Target, a bacterial alpha-galactosidase (possibly just one domain): MPIKVAVIGAGSIGFTRRLMRDILTVSELADTIFAFTDISQQNLDMVTQLCRRDIEHNQLPATIEATLDRTRALADADYILCTIRQGGWMPFRWISTYL

Starting minibinder, 79 residues: ESAFLEALKISKAPLIILYDEGLYLVINVEPPKKKNKKYKATFYIYKENKKGPFKKIVEEFDSLEEIDKKAFELLEKYN

Structure prediction before any mutation:
């Protein structure tokens, strides 16, 4: 069963694309369900469009569910990532290895 | 209320990750057990570009609101 990853504050293109790409480098996670949410419909749509293009270009089975509704994005999520302020990036596998 | 607090109230996820300007806070919350009315929260604190957490904090709290407050205190302290 694919995991669900919720991204709160997903309207940051650089951060969200890097997060998604990093997760999708792990072959066991290639079918991840992403739930993107943000307060800005415009930013959410833009990020979602770019991320779906990346998925399609790489022929990956991952999917994106975009919504302004945080409760819907959070429902049944296996991992939740809340962004406060943007910065660098740490590979997701480093976090999961220590848990 | 913050998105983190909302996630604590709604989600069954074992891990919630707060990202703030190169600092990651990975948080596991165990709900109160039958005989213990307290939440147990484990905070792992990572710096970007460093393998592994540099600090682990295990603490008991009376409420999810107190966990939310602690998480943001840690972000401010180590950022």
């Amino acid at each position: 069963m694919p995991i669900k990853v919720a991204v709160i504050g997903a309207g940051s293109i650089g951060f969200t694309r890097r997060l998604m790409r990093d997760i999708l480098t792990v072959s066991e996670l290639a079918d991840t369900i992403f739930a993107f949410t943000d307060i800005s419909q415009q930013n959410l749509d833009m990020v979602t469009q770019l991320c779906r293009r990346d998925i399609e270009h790489n022929q990956l089975p991952a999917t994106i569910e975009a919504t302004l509704d945080r409760t819907r994005a959070l429902a049944d999520a296996d991992y939740i990532l809340c962004t406060i302020r943007q910065g660098g990036w740490m590979p997701f596998r480093w976090i999961s290895t220590y848990l | 209320e913050s998105a983190f607090l909302e996630a604590l109230k709604i989600s069954k996820a074992p891990l919630i990750i707060l990202y703030d300007e190169g600092l990651y806070l990975v948080i596991n919350v165990e709900p109160p057990k039958k005989k213990n009315k307290k939440y147990k929260a484990t905070f792992y604190i990572y710096k970007e570009n460093k393998k592994g957490p540099f600090k682990k904090i295990v603490e008991e709290f009376d409420s999810l609101e107190e966990i939310d407050k602690k998480a943001f205190e840690l972000l401010e302290k180590y950022n």

The site centers on a target strand, Tyr79 to Ile84, which pairs with the binder's first strand through backbone hydrogen bonds. On one side, the binder's first helix rests against target Arg70, Thr71 and Leu74. On the other, its sheet meets the target loop and helix running from Arg85 to Leu99. All structures and outcomes here are computed predictions, with no experimental check.

## Variant 1: Y46M

Compared with the starting design, Y46M produces equivalent predicted binding. Tyr46, on the binder's third strand, lies against target Met90, while methionine finds no lasting partner. That contact appears dispensable, and the starting design stays.

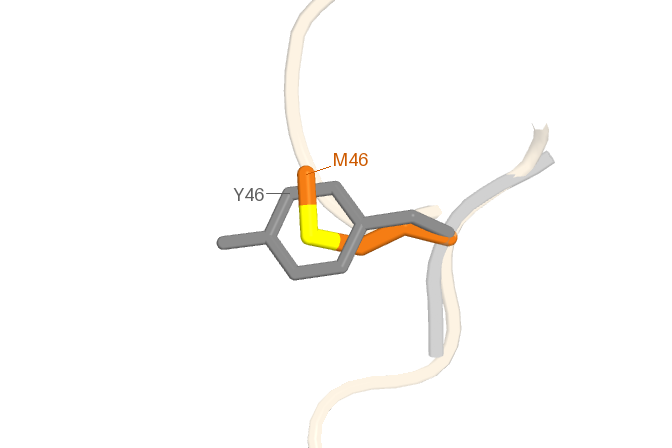
Y46M with the old binder overlaid on the new pose, old side chain gray and new orange; target residues, blue in close-ups, are too distant to appear here. These views use one predicted model apiece and draw its polar contacts as dashes; the text follows the consensus of the predictions, so the two can differ.

## Variant 2: A7Y/L15Y

Predicted affinity declines with A7Y/L15Y. In the binder's first helix, Tyr7 keeps target Leu74 but trades Ile80 for Ile8 and Cys82. On its first strand, Tyr15 keeps target Tyr79 and Leu99 and adds a backbone hydrogen bond with Ile80. Binder Ala3 and Glu6 stop packing against target Arg70, so bulk at position 7 may displace the helix, though neither mutation is tested alone.

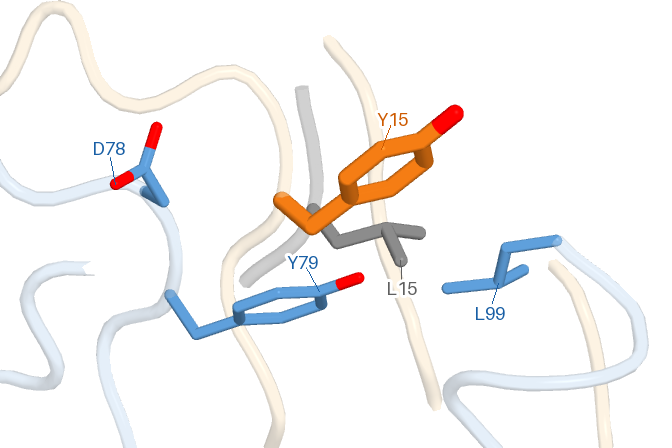
L15Y beside target Asp78, Tyr79 and Leu99.

## Variant 3: L18A

Relative to the starting design, L18A reduces modelled binding. Leu18, on the binder's first strand, sits against target Cys82, whereas alanine only grazes Cys82 and Ile84. Binder Ala7 also loses target Leu74 and Ile80, and binder Tyr19 loses its backbone bond to target Ile84. The larger side chain probably helps seat both strand and helix.

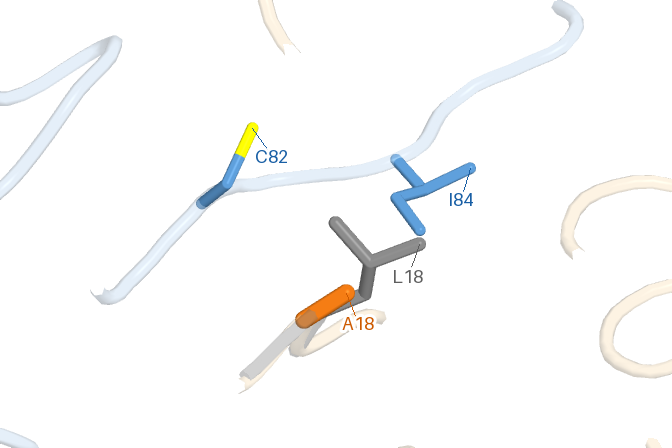
L18A near target Cys82 and Ile84, with the old binder overlaid on the new pose.

## Variant 4: Y24I

Swapping in Y24I is expected to make a stronger binder. On the binder's second strand, isoleucine keeps tyrosine's packing against target Trp89 and Met90 but gives up a hydrogen bond to the Met90 backbone. A compact hydrophobic group may simply fit this nonpolar patch better. Y24I is carried forward.

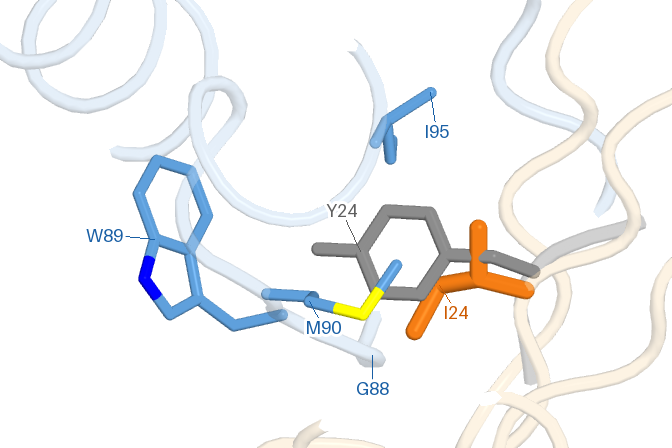
Y24I among target Gly88, Trp89, Met90 and Ile95.

## Variant 5: S2A

The computed effect of S2A is detrimental against the best design so far. Neither serine nor alanine, in the binder's N-terminal loop, holds a contact with the target, so the contacts don't explain this result.

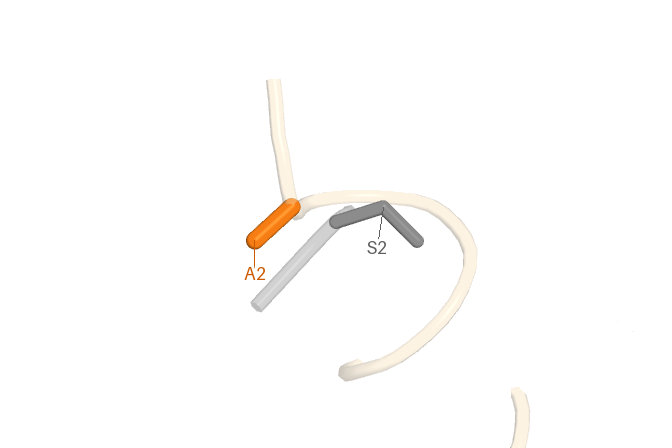
S2A, with no target residue near enough to draw.

## Variant 6: F72L

For this binder, F72L is predicted to be binding-neutral. Phe72, in its second helix, touches target Ile84, and leucine lets go. Meanwhile, binder Glu1 gains a hydrogen bond to target Arg70 and binder Glu6 reaches target Leu74, which may compensate. Phe72 stays.

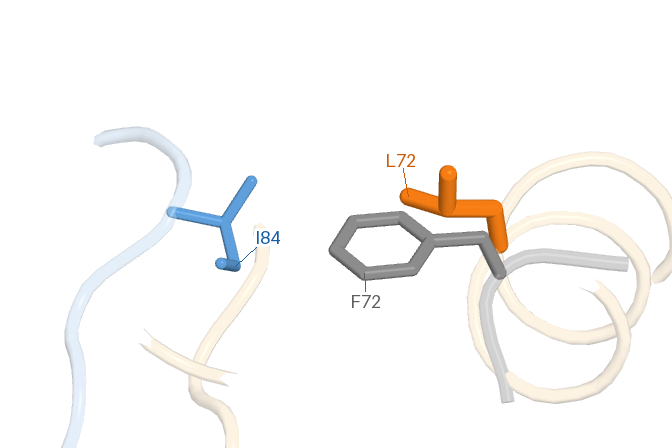
F72L next to target Ile84.

## Variant 7: D20Y

D20Y gives modelled binding equivalent to the best design so far. In this binder loop, tyrosine retains packing with target Ile84 and Arg85 but loses aspartate's salt bridge and hydrogen bond to Arg85. Binder Tyr19 and Glu21 pick up a backbone bond and a salt bridge to that arginine, perhaps covering the loss. The mutation is not kept.

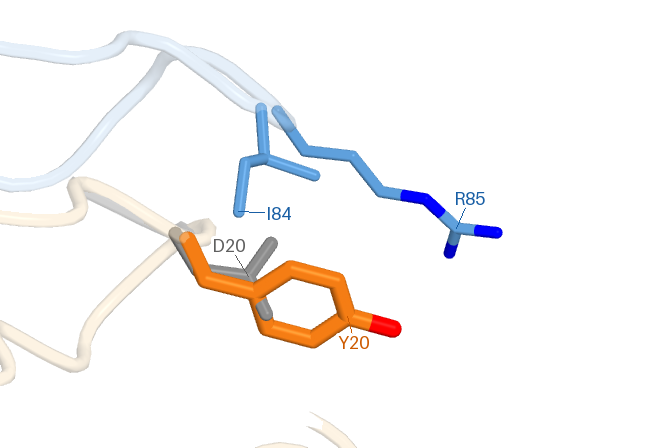
D20Y beside target Ile84 and Arg85.

## Variant 8: A13M

Predicted affinity falls sharply with A13M. Ala13, in the loop before the binder's first strand, nestles against target Asp78, while methionine has no stable contact. The loop may need a small residue, although one lost contact hardly explains so large a drop.

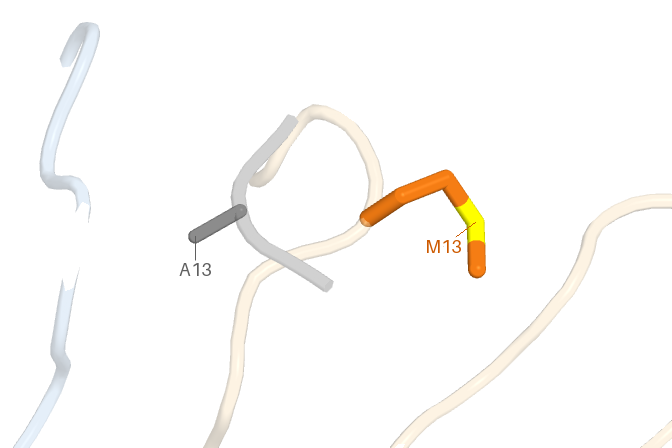
A13M with the old binder overlaid on the new pose and no target residue in drawing range.

## Variant 9: F4M/L18F

F4M/L18F improves computed binding over the best design so far. Binder position 4, in the first helix, has no persistent target contact before or after. Where binder Leu18 touched only target Cys82, Phe18 lies against Phe15, Leu81 and Thr83 and forms backbone bonds with Cys82 and Ile84.

Those bonds initially belonged to binder Tyr19, suggesting that the strand pairing slips by one residue to put the ring on a hydrophobic surface. L18F is the likelier cause, but it is not isolated. Both mutations join Y24I.

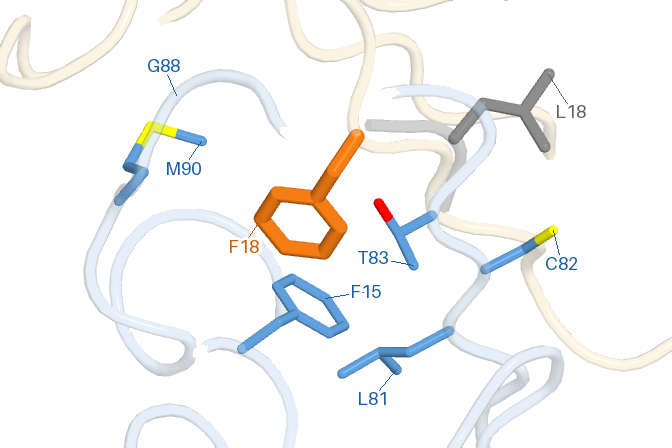
L18F with target Phe15, Leu81, Cys82 and Thr83, the old binder overlaid on the new pose.

## Variant 10: E6I/I10V

Introducing E6I/I10V is expected to leave a weaker binder. In its first helix, Ile6 still touches target Arg70 but cannot make glutamate's salt bridge. Binder Val10 keeps target Thr71 and Leu74 with a shorter side chain. The lost charge pair, thinner packing or both could be responsible.

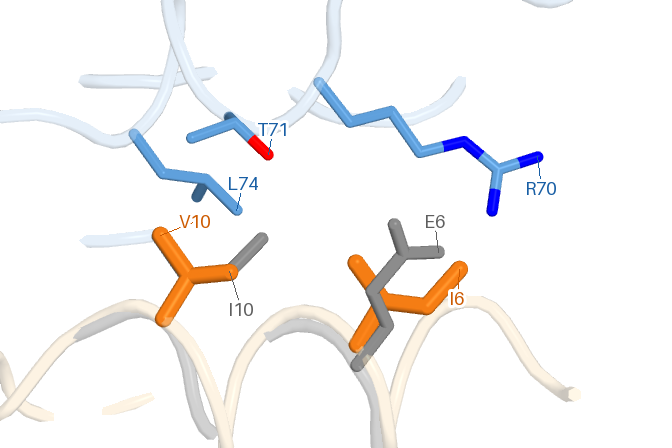
E6I/I10V facing target Arg70, Thr71 and Leu74.

## Variant 11: F18N

F18N has a detrimental effect on predicted binding. Binder Asn18 preserves the backbone pairing and contacts with target Phe15 and Thr83, and even adds Trp89 and hydrogen bonds to Thr83 and Gly88, but it loses Leu81. Extra polar bonds apparently cannot replace hydrophobic bulk here, which also fits L18A.

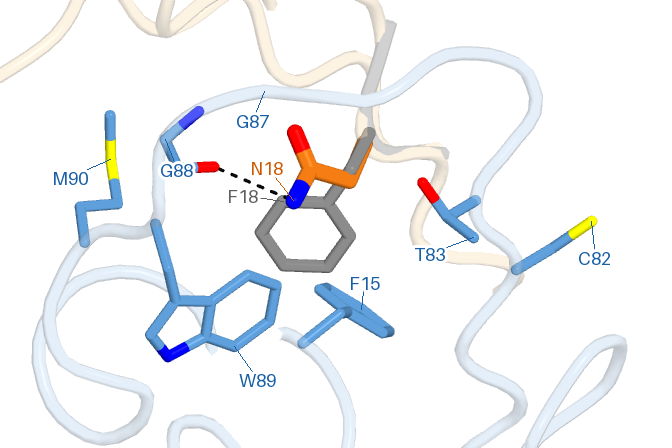
F18N surrounded by target residues including Phe15, Thr83, Gly88 and Trp89.

## Variant 12: P53V

P53V is binding-neutral in the prediction. Pro53, in a binder loop, leans on target Tyr98, and valine does not maintain that contact. It seems to contribute little, and the best design so far is unchanged.

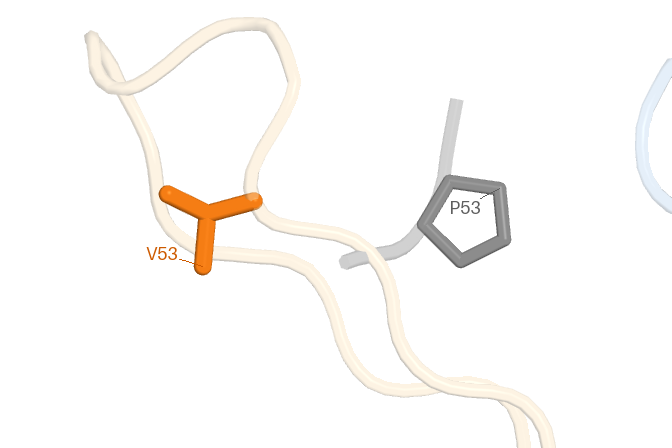
P53V with the old binder overlaid on the new pose and no target residue close enough to show.

## Variant 13: I16L/D20Q

Compared with the best design so far, I16L/D20Q produces similar computed binding. On the binder's first strand, Leu16 reproduces isoleucine's backbone bonds to target Ile80 and Cys82 and its packing with Leu81, Phe92 and Ile95. Binder Gln20 touches target Arg85 without the salt bridge, again suggesting that this charge is optional. Neither mutation is kept.

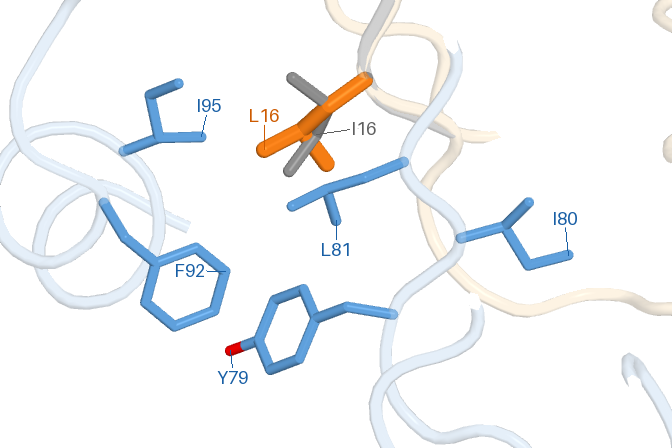
I16L among target Tyr79, Ile80, Leu81, Phe92 and Ile95.

## Variant 14: I24R

Modelled affinity declines with I24R. Binder Arg24 abandons isoleucine's contacts with target Trp89 and Met90, and the pose shifts. A long, charged side chain probably suits this nonpolar patch poorly, consistent with the earlier preference for compact isoleucine.

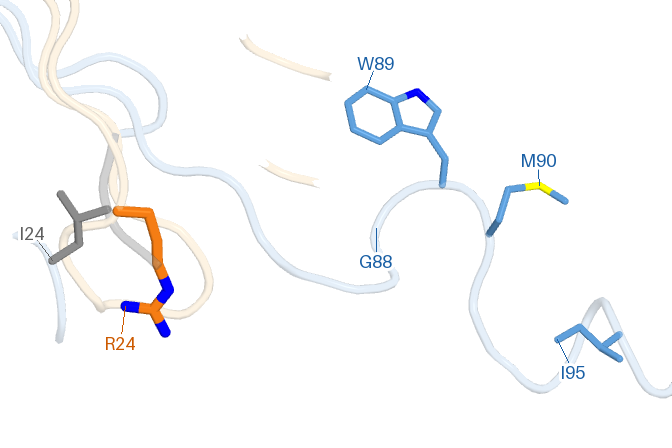
I24R with target Gly88, Trp89, Met90 and Ile95.

## Variant 15: Y44I

Y44I improves predicted binding over the best design so far. Tyr44, on the binder's third strand, contacts target Tyr98 and Leu99, while isoleucine holds neither. Nearby contacts rearrange: binder Ile16 exchanges target Phe92 for Trp94 and Tyr98. Binder Ile10 also gains target Arg70. Removing the ring may let the target helix settle differently against the sheet, making the benefit indirect. Y44I is carried forward.

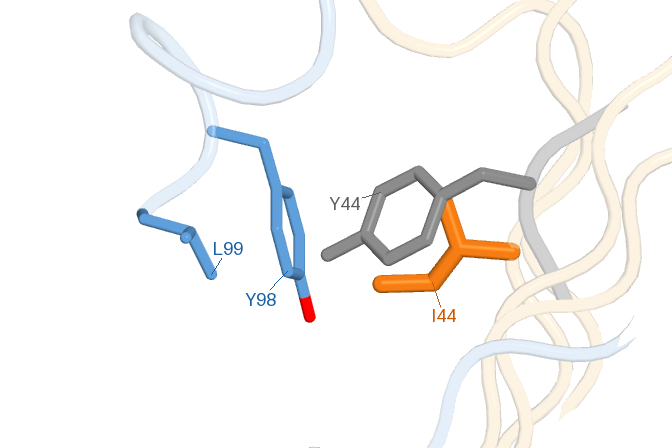
Y44I near target Tyr98 and Leu99.

## Variant 16: A7L/F72K

Swapping in A7L/F72K is predicted to leave a much weaker binder. Binder Leu7 presses against target Ile8 and Leu74, which alanine only brushed, and binder Lys72 loses phenylalanine's contact with target Ile84. Binder Glu6 and Ile10 lose packing with target Arg70, and Ile10 with target Thr71 too. As with A7Y/L15Y, crowding may move the helix, but placing a charge near hydrophobic Ile84 on the target could also contribute.

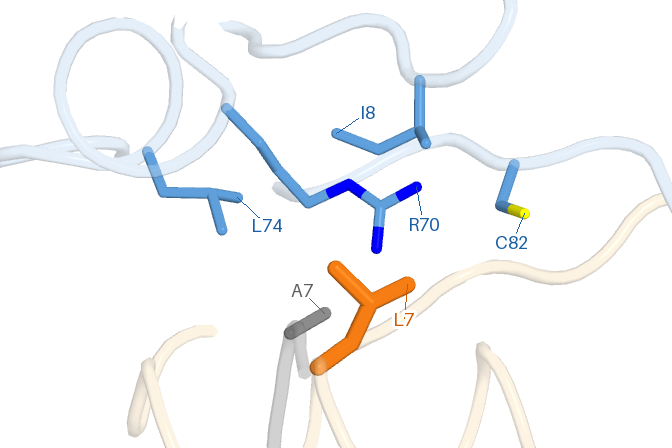
A7L with target Ile8, Arg70, Leu74 and Cys82.

## The resulting design

The best design overall is F4M/L18F/Y24I/Y44I, with predicted binding far better than the start and a confidently modelled interface.

Its sequence: ESAMLEALKISKAPLIIFYDEGLILVINVEPPKKKNKKYKATFIIYKENKKGPFKKIVEEFDSLEEIDKKAFELLEKYN

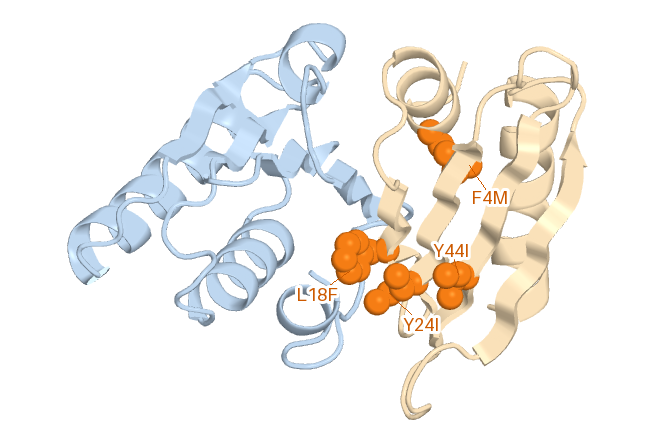
The final complex, target pale blue and binder pale orange, with the F4M/L18F/Y24I/Y44I side chains as orange spheres.

The predictions favor a binder strand that pairs with target Ile80, Cys82 and Ile84 and carries hydrophobic side chains. Binder Phe18 ends up against target Phe15, Leu19, Leu81 and Trp94, while binder position 16 accepts isoleucine or leucine. Isoleucine is preferred to tyrosine at binder position 24, which finally meets target Pro91 and Trp94, and at binder position 44, just off the interface. In the binder's first helix, the favored combination is Glu6 paired with target Arg70 and Ile10 against target Thr71 and Leu74.

Binder positions 20, 46 and 53 tolerate the replacements tried, and 72 tolerates leucine. The predictions argue against a tiny or polar residue at binder position 18, arginine at 24, methionine at 13 and, for unclear reasons, alanine at 2. Bulk at binder position 7 also looks worth avoiding, although that evidence comes only from paired mutations.